Interviewer: The target is a GNAT-family acetyltransferase from Abiotrophia: MPDKQDVEVIIRQAEVGDARAILGMLSQIRQESPYVVLADNADDVEAQVTIIEQYDQHPHALMLVSEVDGQLVGFATVQPQNLPALAHVAEIGVCLIAEYWGYGIGSLLMETMLDFAQEVGLRVLHLEVIADNLPAIGLYKKFDFQERGRLTQRVARGGRYYDTILMEHVLRDADQ

The starting antibody Fv, numbered sequentially along each chain, is: VH: EVQLQQSGTVLARPGASVKMSCEASGYISTKYYVHWVKQRPGQGLEWIGAIFKIVGQASYIQKFKGKAKLTAVTSTTSVYMELSSLTNEDSAVYYCTLQLRIGGNGYWGQGTLVTVSA VL: EIVLTQSPVTLSVTPGDSVSLSCRASRDISFFLHWFQQTSHESPRLLIKYASTLVSGIPSRFSGSGSGTDFTLSINSVETEDFGMYFCQQKSGSKQTFGGGTKLEIK

The predicted pose of the binder on its target:
Amino acid sequence: MPDKQDVEVIIRQAEVGDARAILGMLSQIRQESPYVVLADNADDVEAQVTIIEQYDQHPHALMLVSEVDGQLVGFATVQPQNLPALAHVAEIGVCLIAEYWGYGIGSLLMETMLDFAQEVGLRVLHLEVIADNLPAIGLYKKFDFQERGRLTQRVARGGRYYDTILMEHVLRDADQ
Amino acid sequence: EVQLQQSGTVLARPGASVKMSCEASGYISTKYYVHWVKQRPGQGLEWIGAIFKIVGQASYIQKFKGKAKLTAVTSTTSVYMELSSLTNEDSAVYYCTLQLRIGGNGYWGQGTLVTVSA
Amino acid sequence: EIVLTQSPVTLSVTPGDSVSLSCRASRDISFFLHWFQQTSHESPRLLIKYASTLVSGIPSRFSGSGSGTDFTLSINSVETEDFGMYFCQQKSGSKQTFGGGTKLEIK
Repeated sequence: MPDKQDVEVIIRQAEVGDARAILGMLSQIRQESPYVVLADNADDVEAQVTIIEQYDQHPHALMLVSEVDGQLVGFATVQPQNLPALAHVAEIGVCLIAEYWGYGIGSLLMETMLDFAQEVGLRVLHLEVIADNLPAIGLYKKFDFQERGRLTQRVARGGRYYDTILMEHVLRDADQ
Repeated sequence: EVQLQQSGTVLARPGASVKMSCEASGYISTKYYVHWVKQRPGQGLEWIGAIFKIVGQASYIQKFKGKAKLTAVTSTTSVYMELSSLTNEDSAVYYCTLQLRIGGNGYWGQGTLVTVSA
Repeated sequence: EIVLTQSPVTLSVTPGDSVSLSCRASRDISFFLHWFQQTSHESPRLLIKYASTLVSGIPSRFSGSGSGTDFTLSINSVETEDFGMYFCQQKSGSKQTFGGGTKLEIK
């Protein structure tokens, strides 16, 4: 296990060459936690390539990976809405391999997404998080996301039902 | 149309530092990297590192950690590379290249020649 | 670190000849390999992306093939402006590597 003092963290956009590594990382994250809801397309490298290309093409979308010593350890997305009336809004998501929680990687991913959202003119970011995922909720609250609602038994996994929390952050207008 | 303009030729003494610039003109998106590449005379291309403009932080190949420092100016398209503790091995042409899209985007600056001599 | 080995180092040909340049990766990089041309001491120019996709504006006499570890750049009927250096490149993760280059020169 890498020591906190020896860890070089790189935050960057996903590349199509990352497709297989991303699927492997997400598979590991899904095994580690019941609180992460991921699309079930494990081992479908071609589909993952297409998704990466779609995020690259959209000017308000962003797909980030975090890398430690050549290994992908984290994943974050900014997903805008396609409807013109909602063009100013985006959903975000963040997940990390459990071993790498506590090194500030989640905060770096959040900072990058917020800076991007501000620069491209998004006005509201929102997310949905499983209510029992206290570490993730803590991270979102650190970045001034506020709870706006709770959905009952929103997610089914492993024979259990989980509530989710809806949270949002209103971005500040650039220079007035 | 995107163009990259690099700063001019540098003549330097061993042990000095040099700072060179790369400036993009034309409309570009917010998701871009500026990469730097070294080429010694008669030799191949060496990737030095890149800066992701939104983050403003750089990554480097190990050989160039401590040798090269990449910085960006938040309100402009200007990116800088500083080479420190120059030796004869640093004599080369240094290219900046702009990545606007994944897949090896092809916008390159004209190169900056650095010559280090006693 | 992924090492790209290009061969031959130098290739001497007459205009009109057809040639193939090789790039071998030290491990499987699928199709994520790119080819650059550098002529007349100008900046490198992207010719082929993703092993086989010809970049817009590049003459159709250039083509690329291969996947995994073995890749080829082909020039069908070399023209005088084609003489110069050719480099392969891979972009994997946060770091990139280039091959050592092949010099295409007039016989």

Designer: All structures and binding effects here are computed predictions, not measurements.

Interviewer: What does heavy-chain Y33→E + R101→Y do in the first round?

Designer: It is predicted to diminish binding sharply. Heavy-chain Y33 originally hydrogen-bonds to the target's Q13 backbone, and R101 forms a salt bridge with target D56. The variant cannot be placed reliably; its more negative charge may suit this acidic surface poorly.

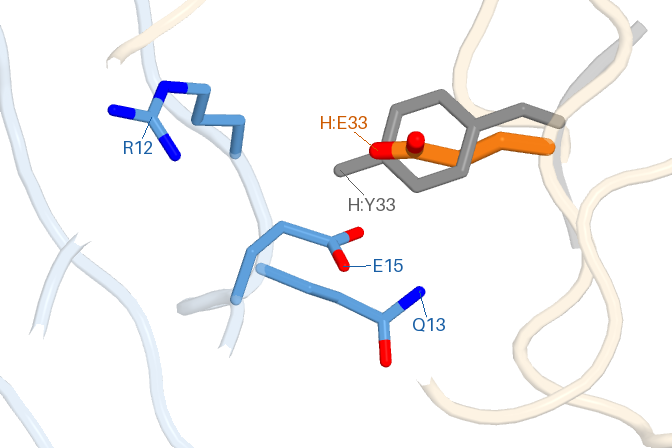
Heavy-chain Y33→E, old side chain gray and new orange, with target R12, Q13 and E15 in blue. Here and below, any dashes link polar atoms that lie close in one sampled model; the text goes by what most predictions agree on, which may be fewer bonds.

Interviewer: And heavy-chain G103→T?

Designer: A far poorer predicted binder. The glycine only grazes target E15, and threonine leaves no dependable binding geometry. Perhaps this loop needs glycine's smallness or flexibility.

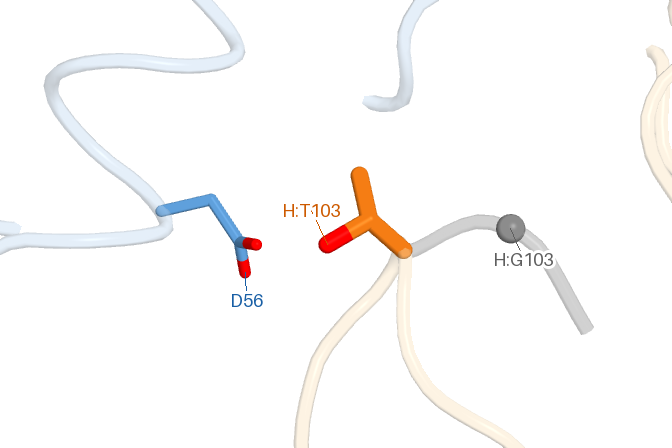
Heavy-chain G103→T, overlaid on the earlier pose, with target D56.

Interviewer: What about heavy-chain K31→M + F52→W with light-chain G93→K?

Designer: That is predicted to be very harmful, and its placement is uncertain. Heavy-chain K31 hydrogen-bonds to the target backbone at Y55, D56, H58 and A61, which methionine's side chain cannot do. The other replaced residues make only faint contact, but their bulkier successors could share the blame.

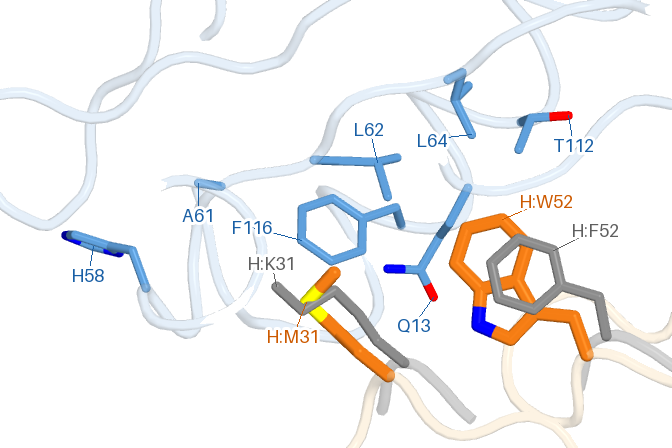
Heavy-chain K31→M + F52→W with target Q13, H58, A61, L62 and F116.

Interviewer: How does light-chain S94→W fare?

Designer: It is a better predicted binder and becomes the incumbent. This CDR-L3 position gives up a hydrogen bond to target E67, keeps target I10 and adds R12. The broad ring probably covers their aliphatic portions better than serine can.

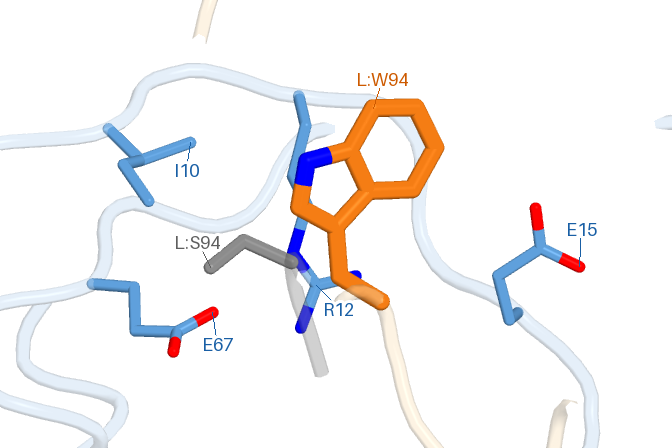
Light-chain S94→W with target I10, R12, E15 and E67.

Interviewer: What happens with heavy-chain F52→Y?

Designer: It is expected to be a much weaker binder than the incumbent. In CDR-H2, phenylalanine rests against target Q13 and L62, whereas tyrosine hardly reaches them. The added hydroxyl may be hard to accommodate.

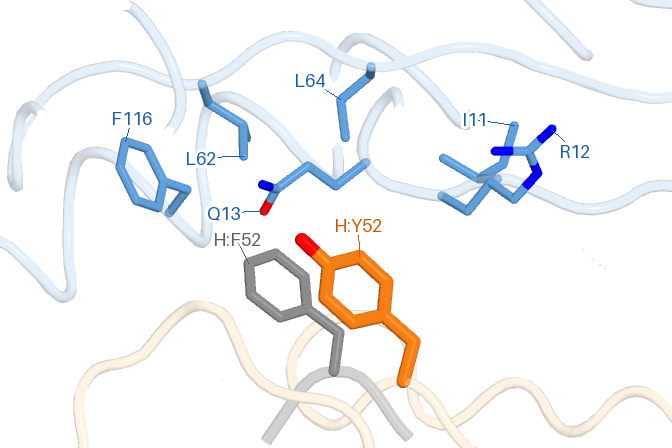
Heavy-chain F52→Y with target Q13, L62 and their neighbors.

Interviewer: And heavy-chain F52→N + Q57→M with light-chain F32→I?

Designer: Inferior by the score. Heavy-chain position 52 loses target L62, position 57 loses its hydrogen bond to target T112, and light-chain position 32 keeps target V16 but drops G17. Any of these losses could matter.

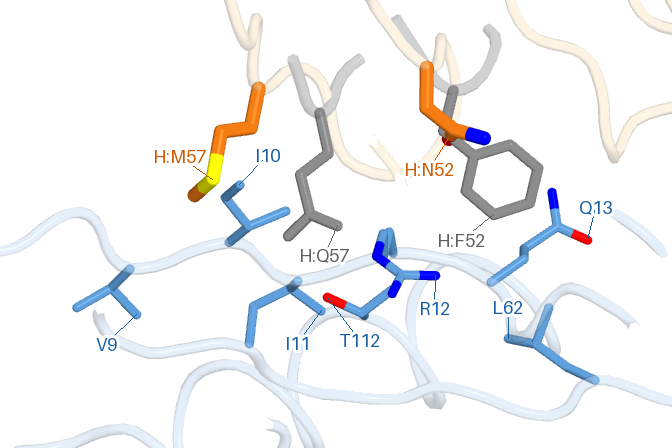
Heavy-chain F52→N + Q57→M with target I11, Q13, L62 and T112.

Interviewer: What about heavy-chain Q57→S + G103→T?

Designer: The pair is predicted to diminish binding greatly. Serine trades glutamine's hydrogen bond to target T112 for one to the I11 backbone, while threonine meets target E53. Suspicion falls on G103→T, which also fares badly alone.

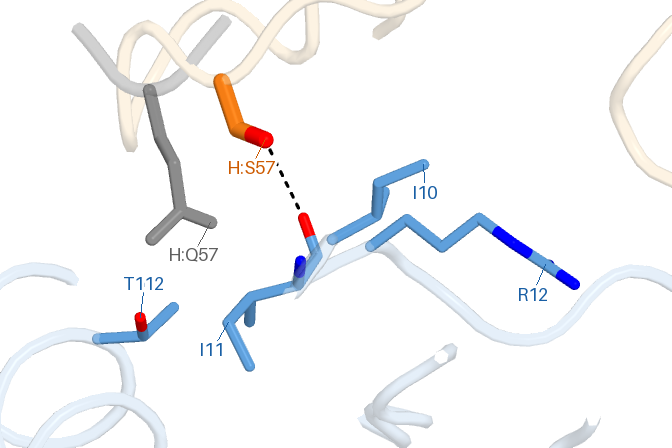
Heavy-chain Q57→S with target I10, I11, R12 and T112.

Interviewer: How does heavy-chain Y33→N + R101→T fare?

Designer: It is a far better predicted binder and the new incumbent. The pose shifts, and asparagine in CDR-H1 keeps tyrosine's hold on target Q13 while adding hydrogen bonds to Q13 and E15. Heavy-chain H35 also bonds to target E15, although position 101 loses its salt bridge with target D56. A compact, neutral amide plausibly suits this polar spot, but neither substitution is tested alone.

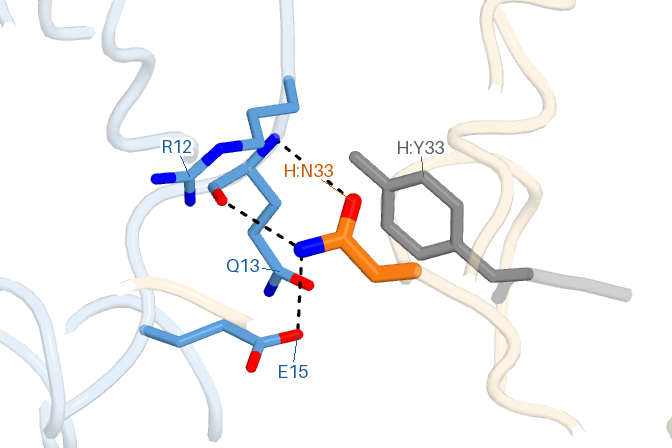
Heavy-chain Y33→N with target R12, Q13 and E15.

Interviewer: Next, heavy-chain N33→H + L100→M with light-chain F31→K?

Designer: Markedly inferior by the score. In a shifted pose, histidine still touches target Q13 but lacks asparagine's hydrogen bonds. Light-chain position 31 loses target E46, and heavy-chain position 100 remains peripheral.

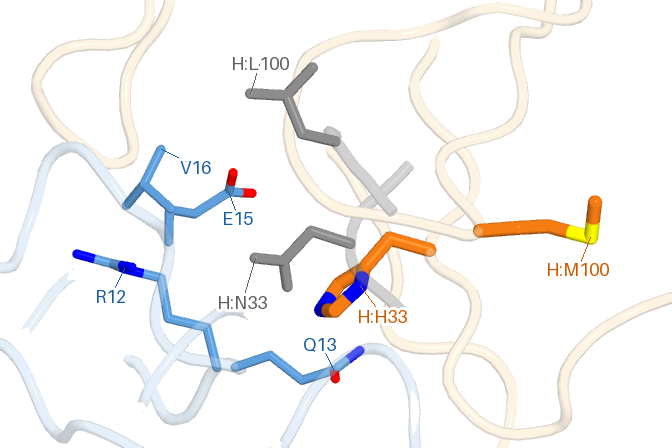
Heavy-chain N33→H + L100→M with target R12, Q13, E15 and V16.

Interviewer: What does heavy-chain F52→Y do on this incumbent?

Designer: It is again predicted to be very harmful. Phenylalanine now nestles among target I11, R12, Q13, L64 and T112; tyrosine lies against I10 and R12 instead. Heavy-chain N33 also loses some contact with target Q13, suggesting that the hydroxyl disturbs its neighbors too.

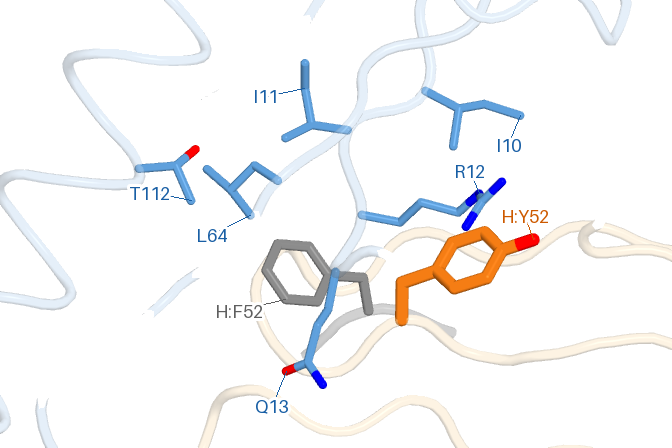
Heavy-chain F52→Y with target I10 through Q13, L64 and T112.

Interviewer: And heavy-chain N33→S with light-chain Y50→E?

Designer: A much weaker binder is expected. Serine loses asparagine's hydrogen bonds to target Q13 and E15. Light-chain Y50 touches target V49 and hydrogen-bonds to E53, whereas glutamate puts a negative charge beside that acid, probably repelling it.

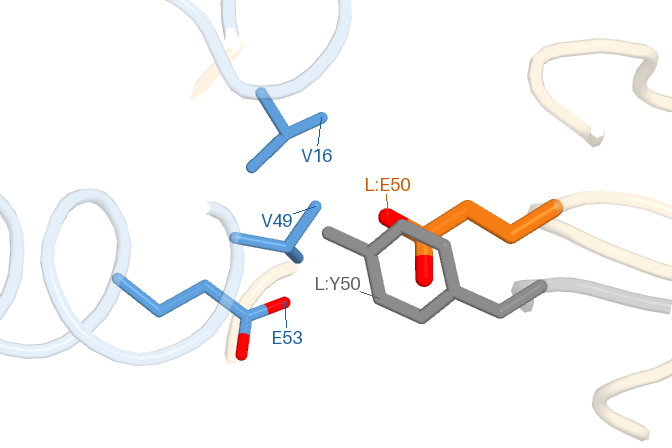
Light-chain Y50→E with target V16, V49 and E53.

Interviewer: What about heavy-chain Q57→S + I102→T with light-chain K91→R?

Designer: This round is predicted to boost binding, and all three substitutions carry forward. Serine keeps glutamine's bond to the target's I11 backbone, though not to V9. Heavy-chain position 102 swaps contact with target Q57 for hydrogen bonds to D56. Light-chain R91 forms a salt bridge with target E15, where lysine only skims V16 and G17. Better pairing with the target's acids may explain the shared gain.

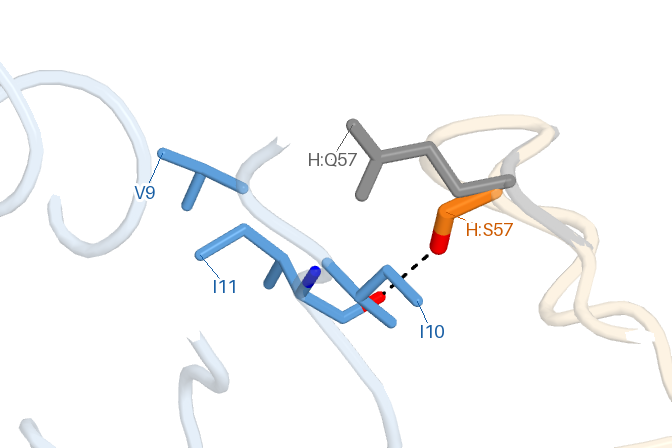
Heavy-chain Q57→S with target V9, I10 and I11.

Interviewer: Next, heavy-chain V55→S + T101→G with light-chain W94→S?

Designer: A poorer predicted binder. The pose shifts as all three side chains shrink: heavy-chain position 55 loses target T112, position 101 loses target E53, and light-chain position 94 loses target I10 and E15. The serines' new hydrogen bonds, to the target's I11 backbone and E67, apparently do not compensate.

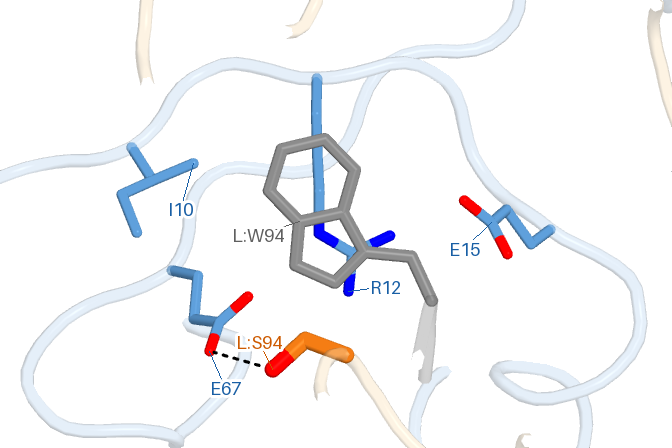
Light-chain W94→S with target I10, R12, E15 and E67.

Interviewer: And light-chain W94→S alone?

Designer: It is predicted to diminish binding. Tryptophan spans target I10, R12 and E15, while serine makes only glancing contacts. This agrees with the earlier gain from the opposite substitution.

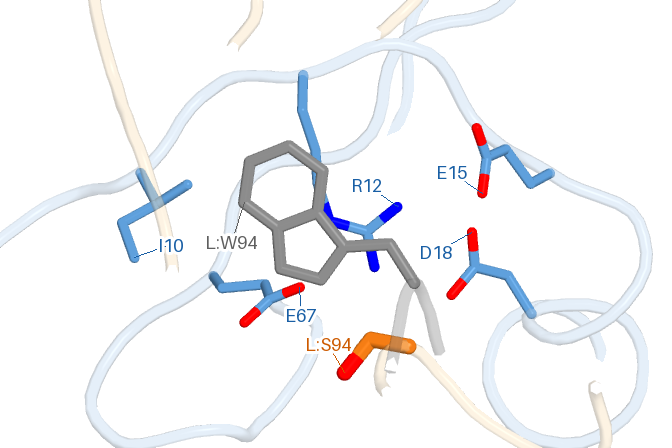
Light-chain W94→S with target I10, R12, E15, D18 and E67.

Interviewer: How does heavy-chain F52→Y + N105→E fare?

Designer: It is far inferior by the score. Tyrosine gains a hydrogen bond to target E15 but abandons I11, Q13, L64 and T112. Heavy-chain position 105 has no consistent contact either way, so tyrosine is the likelier cause, given its results alone.

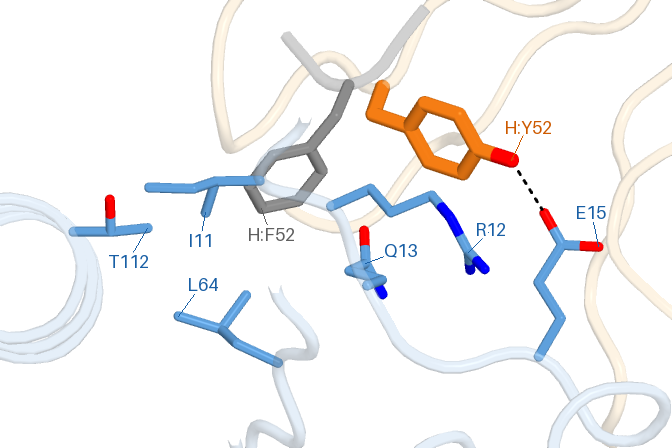
Heavy-chain F52→Y with target I11, R12, Q13, E15, L64 and T112.

Interviewer: Which design is best overall?

Designer: The incumbent from round twelve, a far better predicted binder than the start, with a confidently modelled interface. It carries heavy-chain Y33→N + Q57→S + R101→T + I102→T and light-chain K91→R + S94→W: VH: EVQLQQSGTVLARPGASVKMSCEASGYISTKYNVHWVKQRPGQGLEWIGAIFKIVGSASYIQKFKGKAKLTAVTSTTSVYMELSSLTNEDSAVYYCTLQLTTGGNGYWGQGTLVTVSA VL: EIVLTQSPVTLSVTPGDSVSLSCRASRDISFFLHWFQQTSHESPRLLIKYASTLVSGIPSRFSGSGSGTDFTLSINSVETEDFGMYFCQQRSGWKQTFGGGTKLEIK

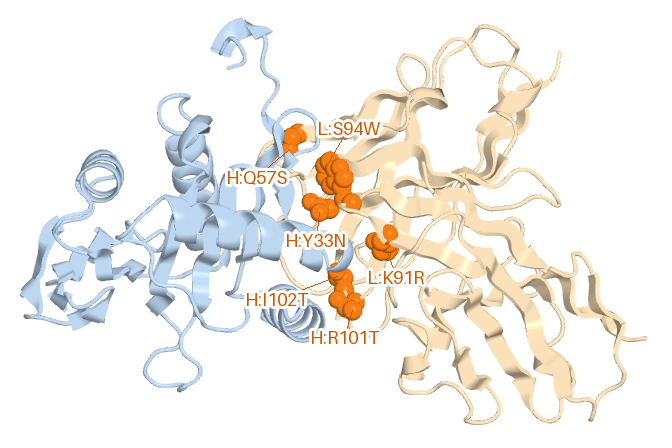
The final complex, target pale blue and binder pale orange, with side chains that differ from the start as orange spheres.

Interviewer: What does this target want from a binder?

Designer: The predictions favor polar partners for its acids: heavy-chain N33 and H35 and light-chain R91 at target E15, heavy-chain Q99 and T102 at target D56, and light-chain K49 and Y50 at target E53. Exposed target backbone takes hydrogen bonds from heavy-chain K31, N33, S57 and Q99. These preferences rest on modelled contacts and combined substitutions.

Single substitutions give firmer support to phenylalanine at heavy-chain 52, against target I11, Q13 and L64, and a broad tryptophan ring at light-chain 94, over target I10 and R12. The predictions argue against tyrosine at heavy-chain 52, threonine in place of heavy-chain G103 and, more tentatively, new negative charges near the target's acids.